A tryptophan sits in a helix of the target, a putative nucleotidyltransferase from Pseudomonadota, among asparagines, a leucine and several acidic residues. That helix and a nearby strand form the site where a 123-residue nanobody is modelled. All structures and binding effects described here come from computation, and none has been measured.

Target sequence: MTFDITTYHFYQKLIQLPFVEKIILFGSRANGTFRPKSDIDIAIFCPSADTYQWNEVLNIIEDADTLLSIDCINLNDLPSNSSLKATIEANGIVIYEKIKS

Starting nanobody: QVQLQESGGGLVQAGGSLRLSCTTSGLTGILTQMSWFRQAPGEEREFVGAIKLDDGRTDYADSVKGRFTISRDNAKNTFYLQMNSLKTEDTAVYYCAAIILDIERGGPYRRYWGQGTQVTVSS

Predicted starting complex, target first:
Amino acid sequence: MTFDITTYHFYQKLIQLPFVEKIILFGSRANGTFRPKSDIDIAIFCPSADTYQWNEVLNIIEDADTLLSIDCINLNDLPSNSSLKATIEANGIVIYEKIKS
Amino acid sequence: QVQLQESGGGLVQAGGSLRLSCTTSGLTGILTQMSWFRQAPGEEREFVGAIKLDDGRTDYADSVKGRFTISRDNAKNTFYLQMNSLKTEDTAVYYCAAIILDIERGGPYRRYWGQGTQVTVSS
């Protein structure tokens, strides 16, 4: 059974947010070791987002069209020396990148 | 387990003031933001404002700017929403929400909600 995050309504809502610049899938669903009940792990690159805008992201995640847990990381809030940030940037799959105008 | 407890709601006349409190306990990670939301009957929950804990920056909804102020007790895990120049349209249940990051436990950001406190502004 294939996994395609782009078919979810929550994904479509996230990419419509003008301050979201990139979404990276990581964890078991990115490296192909996932099981049907595995979490969805995503990191969001949104360097200009303020507290209101980040809460908009969390509203979308909390109302998502899945029973799976969605682990959502604000990439900009991770410390520069974070091993998690390094792993996401090195091994994650970019599933959305905003087209610069 | 993370628990949030709001207090300070009540009945107040238009033009008046109230101060809401949000006390946190059982934190299992890094508290990154404390936010206030409100919900009037039949409406969706609305962002009121937030304080970012790493730098103290505050943001507010346009409808409350200049009237509401978020603050933190330096010695305690207590957050305040000072509401001045209250209007009848401010009538709602007010919720605090904590955004907690648990990098060490491999967790993402989790948003935790209080049970809410009723604010009623009479004309």
């Amino acid at each position: 059974m294939t996994f395609d995050i782009t078919t979810y309504h929550f994904y479509q809502k996230l990419i419509q947010l003008p301050f979201v610049e990139k979404i990276i899938l990581f964890g078991s669903r990115a490296n192909g070791t996932f099981r049907p009940k595995s979490d969805i792990d995503i990191a969001i690159f949104c360097p200009s987002a303020d507290t209101y805008q980040w809460n908009e992201v969390l509203n979308i995640i909390e109302d998502a069209d899945t029973l799976l847990s969605i682990d959502c990381i604000n990439l900009n809030d991770l410390p520069s020396n974070s091993s998690l940030k390094a792993t996401i940037e090195a091994n994650g799959i970019v599933i959305y990148e905003k087209i610069k105008s | 387990q993370v628990q949030l407890q709001e207090s300070g709601g009540g009945l107040v006349q238009a033009g008046g003031s109230l101060r809401l409190s949000c006390t946190t306990s059982g934190l299992t990670g890094i508290l990154t933001q404390m936010s206030w939301f409100r919900q009037a009957p039949g409406e969706e929950r609305e962002f009121v404002g937030a304080i970012k804990l790493d730098d103290g920056r505050t943001d507010y909804a346009d409808s409350v700017k200049g009237r509401f102020t978020i603050s933190r007790d330096n010695a305690k895990n207590t957050f305040y929403l000072q509401m001045n120049s209250l209007k009848t349209e401010d009538t709602a249940v007010y919720y605090c929400a904590a955004i907690i990051l648990d990098i060490e436990r491999g967790g993402p950001y989790r948003r935790y909600w209080g049970q809410g406190t009723q604010v009623t502004v009479s004309s």

Numbering runs sequentially along each chain and follows no antibody scheme. In the starting model, the binder's CDR1, CDR2 and framework meet the target helix around Thr51 and Asn55. CDR3 lies against target Trp54 and the strand from Asp71 to Asn74, and also reaches Leu58 and Glu62. Each step alters the parent sequence, meaning the best design so far, and is judged against it.

## Step 1: I103R

Ile103, in the binder's CDR3, only grazes target Leu78 and Pro79. When I103R is tried, binding holds steady, per the model. The arginine finds no lasting contact. A position this peripheral can probably trade a hydrocarbon side chain for a charged one because either can face solvent. The parent sequence keeps Ile103.

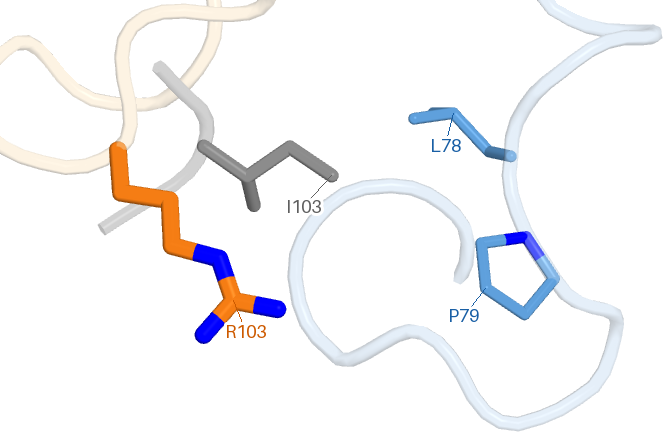
I103R near target Leu78 and Pro79, with the old side chain in gray, the new one in orange and target residues in blue. Only one of the repeated predictions is pictured each time, with dashes for its possible hydrogen bonds; the text counts only contacts that most of the models share.

## Step 2: R57H

The binder's Arg57, in CDR2, brushes target Asp50. The bottom line on R57H is that predicted binding is unaffected. Histidine has no steady contact with the target. Opposite charges near one another invite the assumption of a salt bridge, but the model shows none for this arginine, so there was probably little to lose. Arg57 stays.

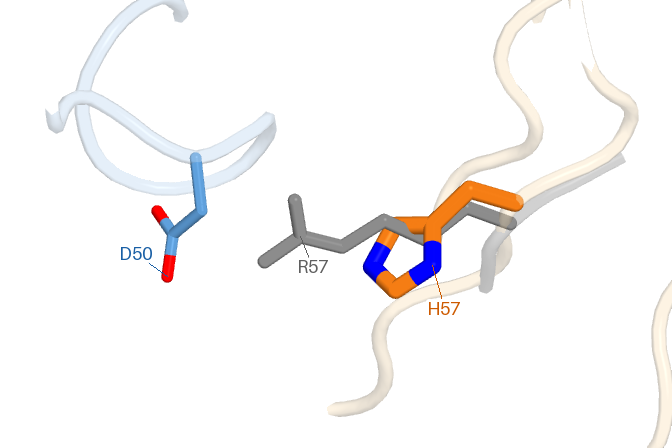
R57H beside target Asp50.

## Step 3: S35N

Ser35, in the binder's CDR1, hydrogen-bonds to target Asn55. Introduced into the binder, S35N gives an improved predicted affinity.

Asn35 keeps that bond, while the binder's Gln33 gives up its own hydrogen bond to Asn55 and forms one with the backbone of target Thr51. An amide can both donate and accept hydrogen bonds, making it a natural partner for another amide. The gain may come from that pairing, from the shift of Gln33, or from both. S35N enters the parent sequence.

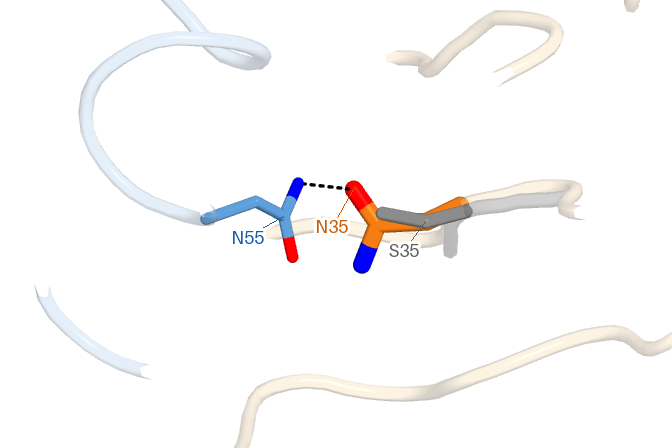
S35N and target Asn55.

## Step 4: R57F+I99F

Two aromatic rings go in together, replacing binder Arg57, at the fringe of target Asp50, and Ile99 of CDR3, which rests against target Leu58. What R57F+I99F does to predicted binding is reduce it sharply. The model no longer places the nanobody with confidence, so there are no new contacts to read. Since position 57 tolerated histidine, crowding by Phe99 against the helix is a reasonable suspicion, although neither substitution is tested alone. Both are discarded.

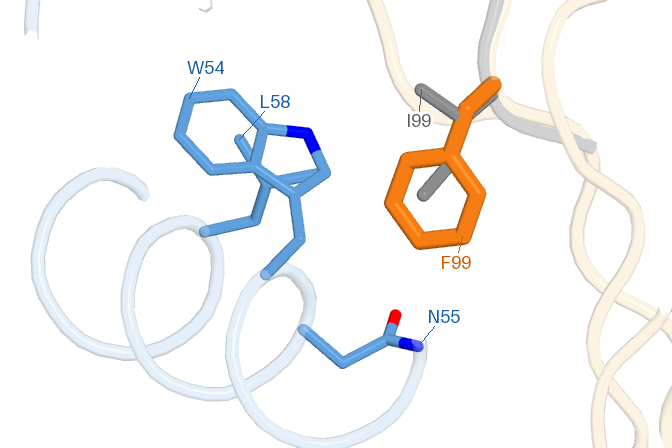
I99F laid onto the earlier design's pose, with target Trp54, Asn55 and Leu58.

## Step 5: P108A+Y109N

In the binder's CDR3, Pro108 lies against target Asp71. Tyr109 packs against target Trp54, Ile73, Asn74 and Asp77, hydrogen-bonds to Asp77, and pairs backbone to backbone with Cys72. With P108A+Y109N, binding rises greatly, per the model.

Ala108 still touches Asp71. Asn109 preserves the Trp54 contact and the bonds to Cys72 and Asp77, and exchanges the rest of the ring's packing for a hydrogen bond to the backbone of Asn74. Elsewhere, binder Thr32 settles against Asp77, and binder Asp54 is no longer close to that like charge.

A short amide may suit the polar edge of the strand better than a ring does, and removing proline may let the loop adjust. The credit cannot be divided between them, and both are carried forward.

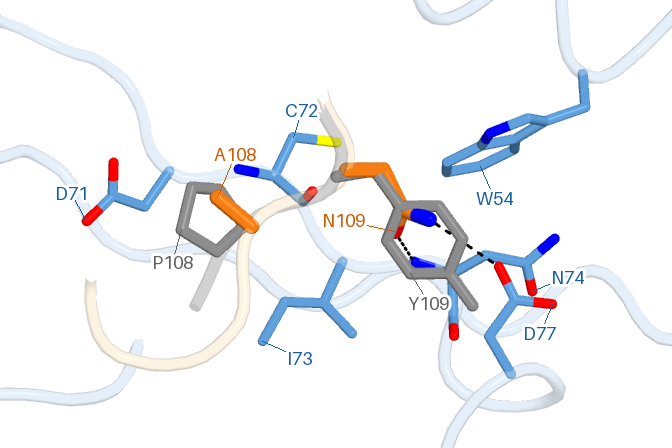
P108A+Y109N with target Trp54, Asp71, Cys72, Ile73, Asn74 and Asp77.

## Step 6: R110Y

The binder's Arg110, in CDR3, forms a salt bridge with target Asp71. For R110Y, the verdict is poorer predicted binding. Tyrosine still hydrogen-bonds to Asp71, but its hydroxyl is neutral. The likely lesson is that this carboxylate is better served by a positive charge than by a hydrogen bond alone. Arg110 is retained.

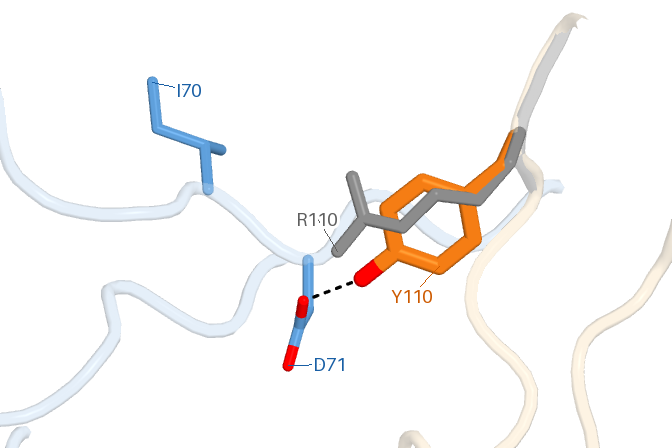
R110Y with target Ile70 and Asp71.

## Step 7: N35W

Binder Asn35 holds the hydrogen bond to target Asn55. Once N35W is introduced, the computed affinity is severely compromised, and no reliable pose emerges. Position 35 faces the helix between other contacting residues, binder Gln33 and Phe37, and an indole ring is probably too large for the space. The parent sequence is unchanged.

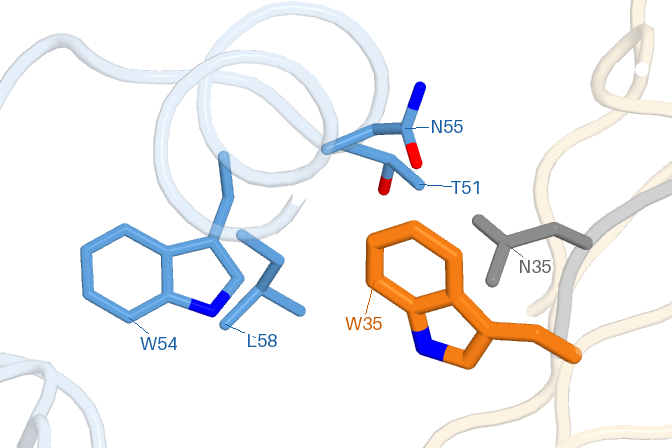
N35W with target Thr51, Trp54, Asn55 and Leu58.

## Step 8: L101Y

Leu101, in the binder's CDR3, makes only light contact with target Asp77 and Leu78. Relative to the parent sequence, L101Y reduces predicted binding.

The tyrosine does pack against target Ile73 and Leu78. However, binder Asn109 loses its contact with Trp54 and its hydrogen bonds to Asp77 and the Asn74 backbone. The ring appears to gain its place by disturbing a more valuable part of the loop, which is why a substitution must be read across the whole interface. Leu101 stays.

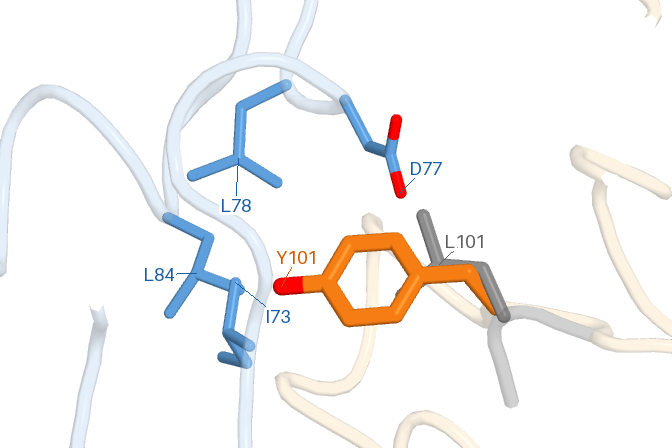
L101Y with target Ile73, Asp77, Leu78 and Leu84.

## Step 9: A50N+K52T

The binder's Ala50 and Lys52, both in CDR2, sit against target Thr51, and the lysine also forms a salt bridge with target Asp77. On trying A50N+K52T, binding drops steeply, per the model. The binder's placement becomes uncertain. Asparagine may crowd Thr51 where only a methyl group sat before, and threonine cannot supply the lysine's charge, but this step cannot separate the two effects. Neither substitution is kept.

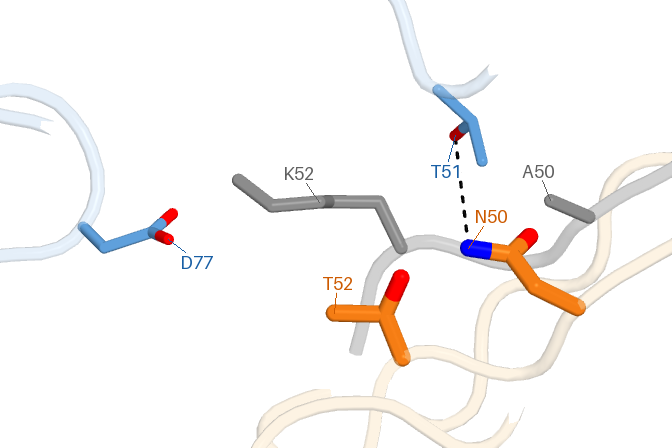
A50N+K52T with target Thr51 and Asp77.

## Step 10: T32I+N109W

Binder Thr32, in CDR1, touches target Asp77. Binder Asn109 packs on Trp54 and hydrogen-bonds to Asp77 and the backbones of Cys72 and Asn74. The net result of T32I+N109W is much poorer predicted binding.

Ile32 hardly reaches Asp77. Trp109 spreads over target Trp54, Cys72, Ile73, Asn74 and Asp77, but makes none of the asparagine's hydrogen bonds. Broad packing seems a poor exchange for well-placed polar bonds here, though the isoleucine may share the blame. The pair is rejected.

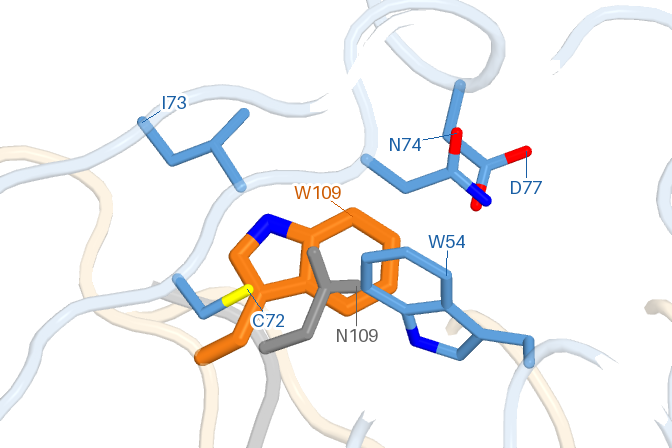
N109W with target Trp54, Cys72, Ile73, Asn74 and Asp77.

## Step 11: N35Y+R105S

This step replaces binder Asn35, the partner of target Asn55, along with Arg105 of CDR3, which skims target Asp71. Together, N35Y+R105S leave the predicted affinity heavily compromised, with no dependable model of the complex. The result resembles that of tryptophan at position 35, so another oversized ring is the likelier cause, but a contribution from R105S cannot be excluded. Both original residues remain.

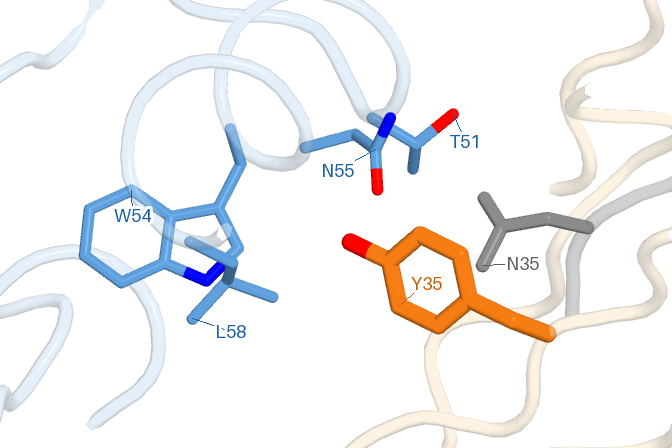
N35Y with target Thr51, Trp54, Asn55 and Leu58.

## Step 12: R111N

Arg111, in the binder's CDR3, stretches along the target helix. It hydrogen-bonds to Asn55 and Asn59, lies against Leu58 and forms a salt bridge with Glu62. The R111N variant reduces predicted binding drastically, and the model cannot settle on a pose. Asparagine is polar, but it is short and uncharged, and presumably cannot span those helical turns. Arg111 is kept.

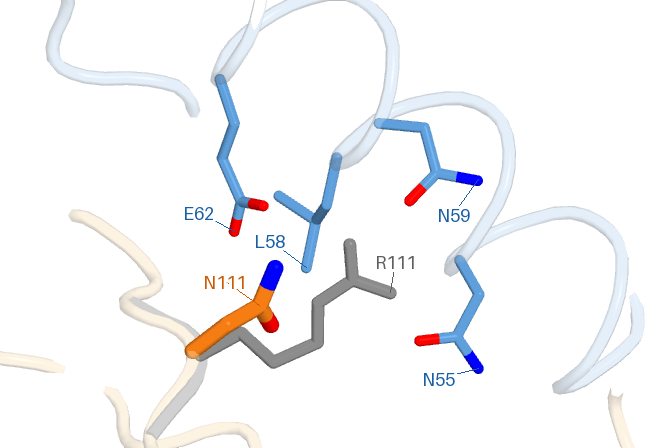
R111N laid onto the earlier design's pose, with target Asn55, Leu58, Asn59 and Glu62.

## Step 13: K52S

Binder Lys52, with its contact to target Thr51 and its salt bridge to Asp77, is now changed alone. With K52S, modelled binding holds about level.

Serine only brushes Thr51, the salt bridge is gone, and binder Asp59 no longer packs against Thr51. The contacts do not explain why these losses cost so little, though salt bridges exposed to water often contribute only modestly. The result shifts suspicion in step 9 toward A50N, without proving it, since threonine is not serine. The parent sequence keeps Lys52.

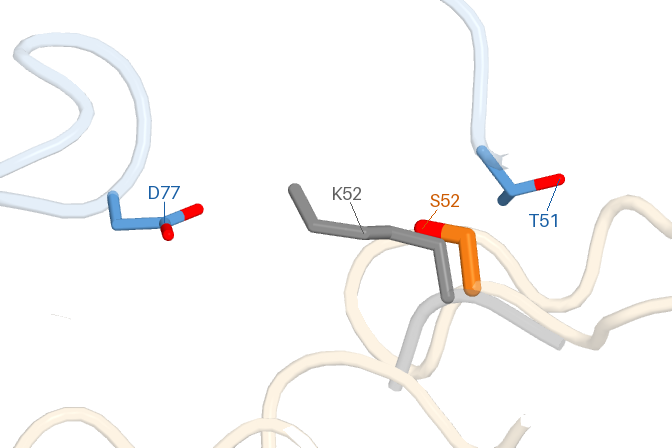
K52S with target Thr51 and Asp77.

## Step 14: N35Q

This substitution lengthens binder Asn35, hydrogen-bonded to target Asn55, by one methylene group. The bottom line on N35Q is far poorer predicted binding. No trustworthy pose is found, even though the amide is preserved. Serine and asparagine are accommodated here while every variant with a larger residue fares badly, which suggests a tight limit on size. Asn35 stays.

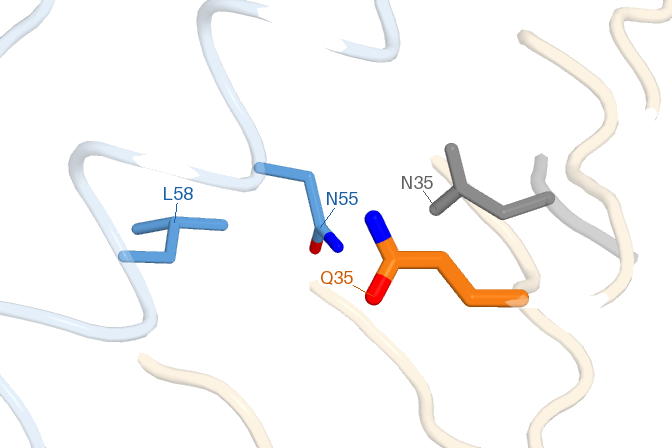
N35Q with target Asn55 and Leu58.

## Step 15: T32P

The binder's Thr32 rests against target Asp77. Placed in CDR1, T32P gives a weaker predicted affinity. Proline still touches Asp77, but binder Asn109 loses its hydrogen bond to that residue, and Arg110 loses its salt bridge to target Asp71. Proline restricts the backbone and lacks threonine's hydroxyl, so it may shift the way the binder sits, with the cost appearing in CDR3. The substitution is dropped.

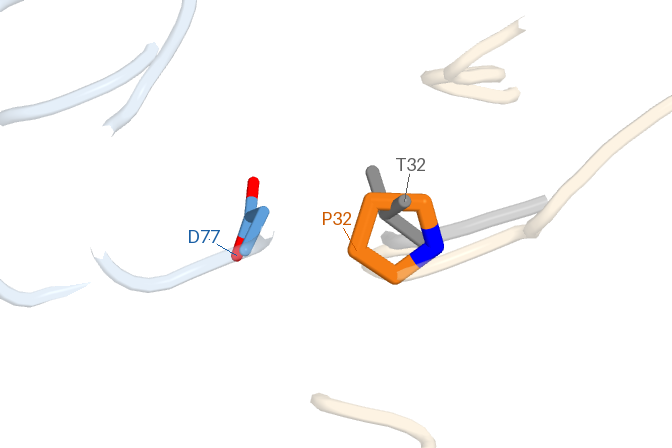
T32P beside target Asp77.

## Step 16: R111L

Leucine now replaces binder Arg111, which engages target Asn55, Leu58, Asn59 and Glu62. What R111L does to computed binding is cut it severely, leaving the pose unresolved. Leucine could in principle pack against Leu58, but it offers nothing to the polar partners. Taken with R111N, this suggests that neither polarity nor hydrophobicity alone can replace arginine's combination of reach, hydrogen bonding and charge. Arg111 remains.

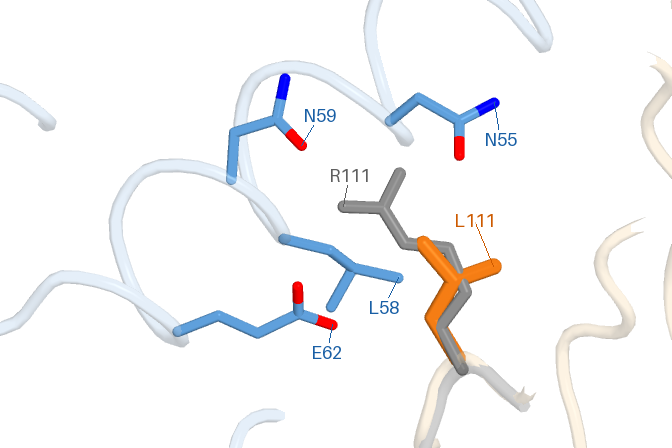
R111L laid onto the earlier design's pose, with target Asn55, Leu58, Asn59 and Glu62.

## Step 17: G107A

Gly107, in the binder's CDR3, makes marginal contact with target Ile73 and Leu84. When G107A is tried, binding rises, per the model. The new methyl group packs against Ile73, with no accompanying loss of contacts elsewhere. It probably fills a small hydrophobic gap, and alanine may also make the loop less flexible. G107A joins the parent sequence.

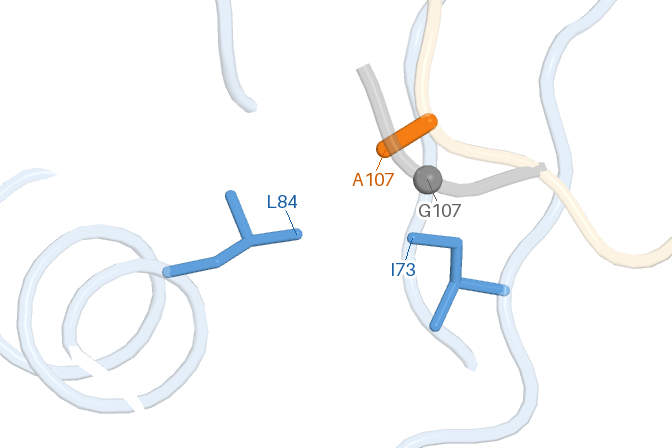
G107A with target Ile73 and Leu84.

## What the predictions favor

The best design carries S35N+G107A+P108A+Y109N. Its interface is modelled with confidence, and its predicted binding is far better than that of the starting nanobody.

Final sequence: QVQLQESGGGLVQAGGSLRLSCTTSGLTGILTQMNWFRQAPGEEREFVGAIKLDDGRTDYADSVKGRFTISRDNAKNTFYLQMNSLKTEDTAVYYCAAIILDIERGAANRRYWGQGTQVTVSS

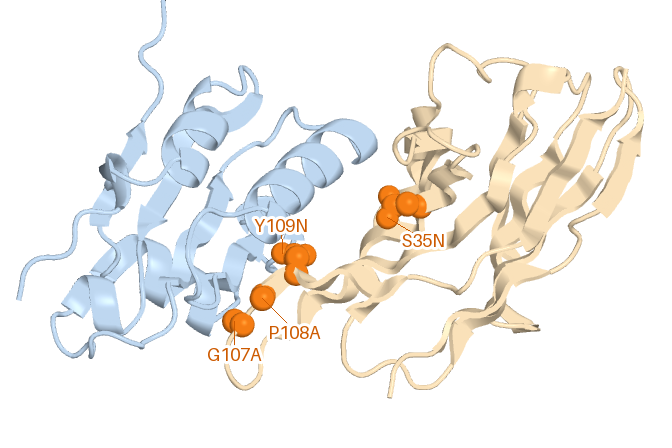
The whole final complex, with the target in pale blue, the binder in pale orange and the side chains that differ from the start as orange spheres.

Along the target helix, the predictions favor a compact asparagine at binder position 35, facing Asn55, and an arginine at 111 that reaches from Asn55 to Glu62. Binder Gln33, Phe37, Phe47, Ala50, Asp59 and Ile99 complete this face, although none is tested alone.

Along the target strand, they favor small residues followed by polar ones: alanine at binder position 107 against Ile73, the Ala108 and Asn109 pair with its hydrogen bonds to Cys72, Asn74 and Asp77, and a positive charge at 110 for Asp71. Binder positions 52, 57 and 103 each tolerate a substitution and appear less demanding.

The changes to avoid are anything larger than asparagine at binder position 35, loss of arginine at 110 or 111, proline at 32 and tyrosine at 101. Every variant that introduces phenylalanine, tyrosine or tryptophan is predicted to bind less well. In these models, the site prefers closely fitted side chains with well-matched hydrogen bonds and charges to added bulk.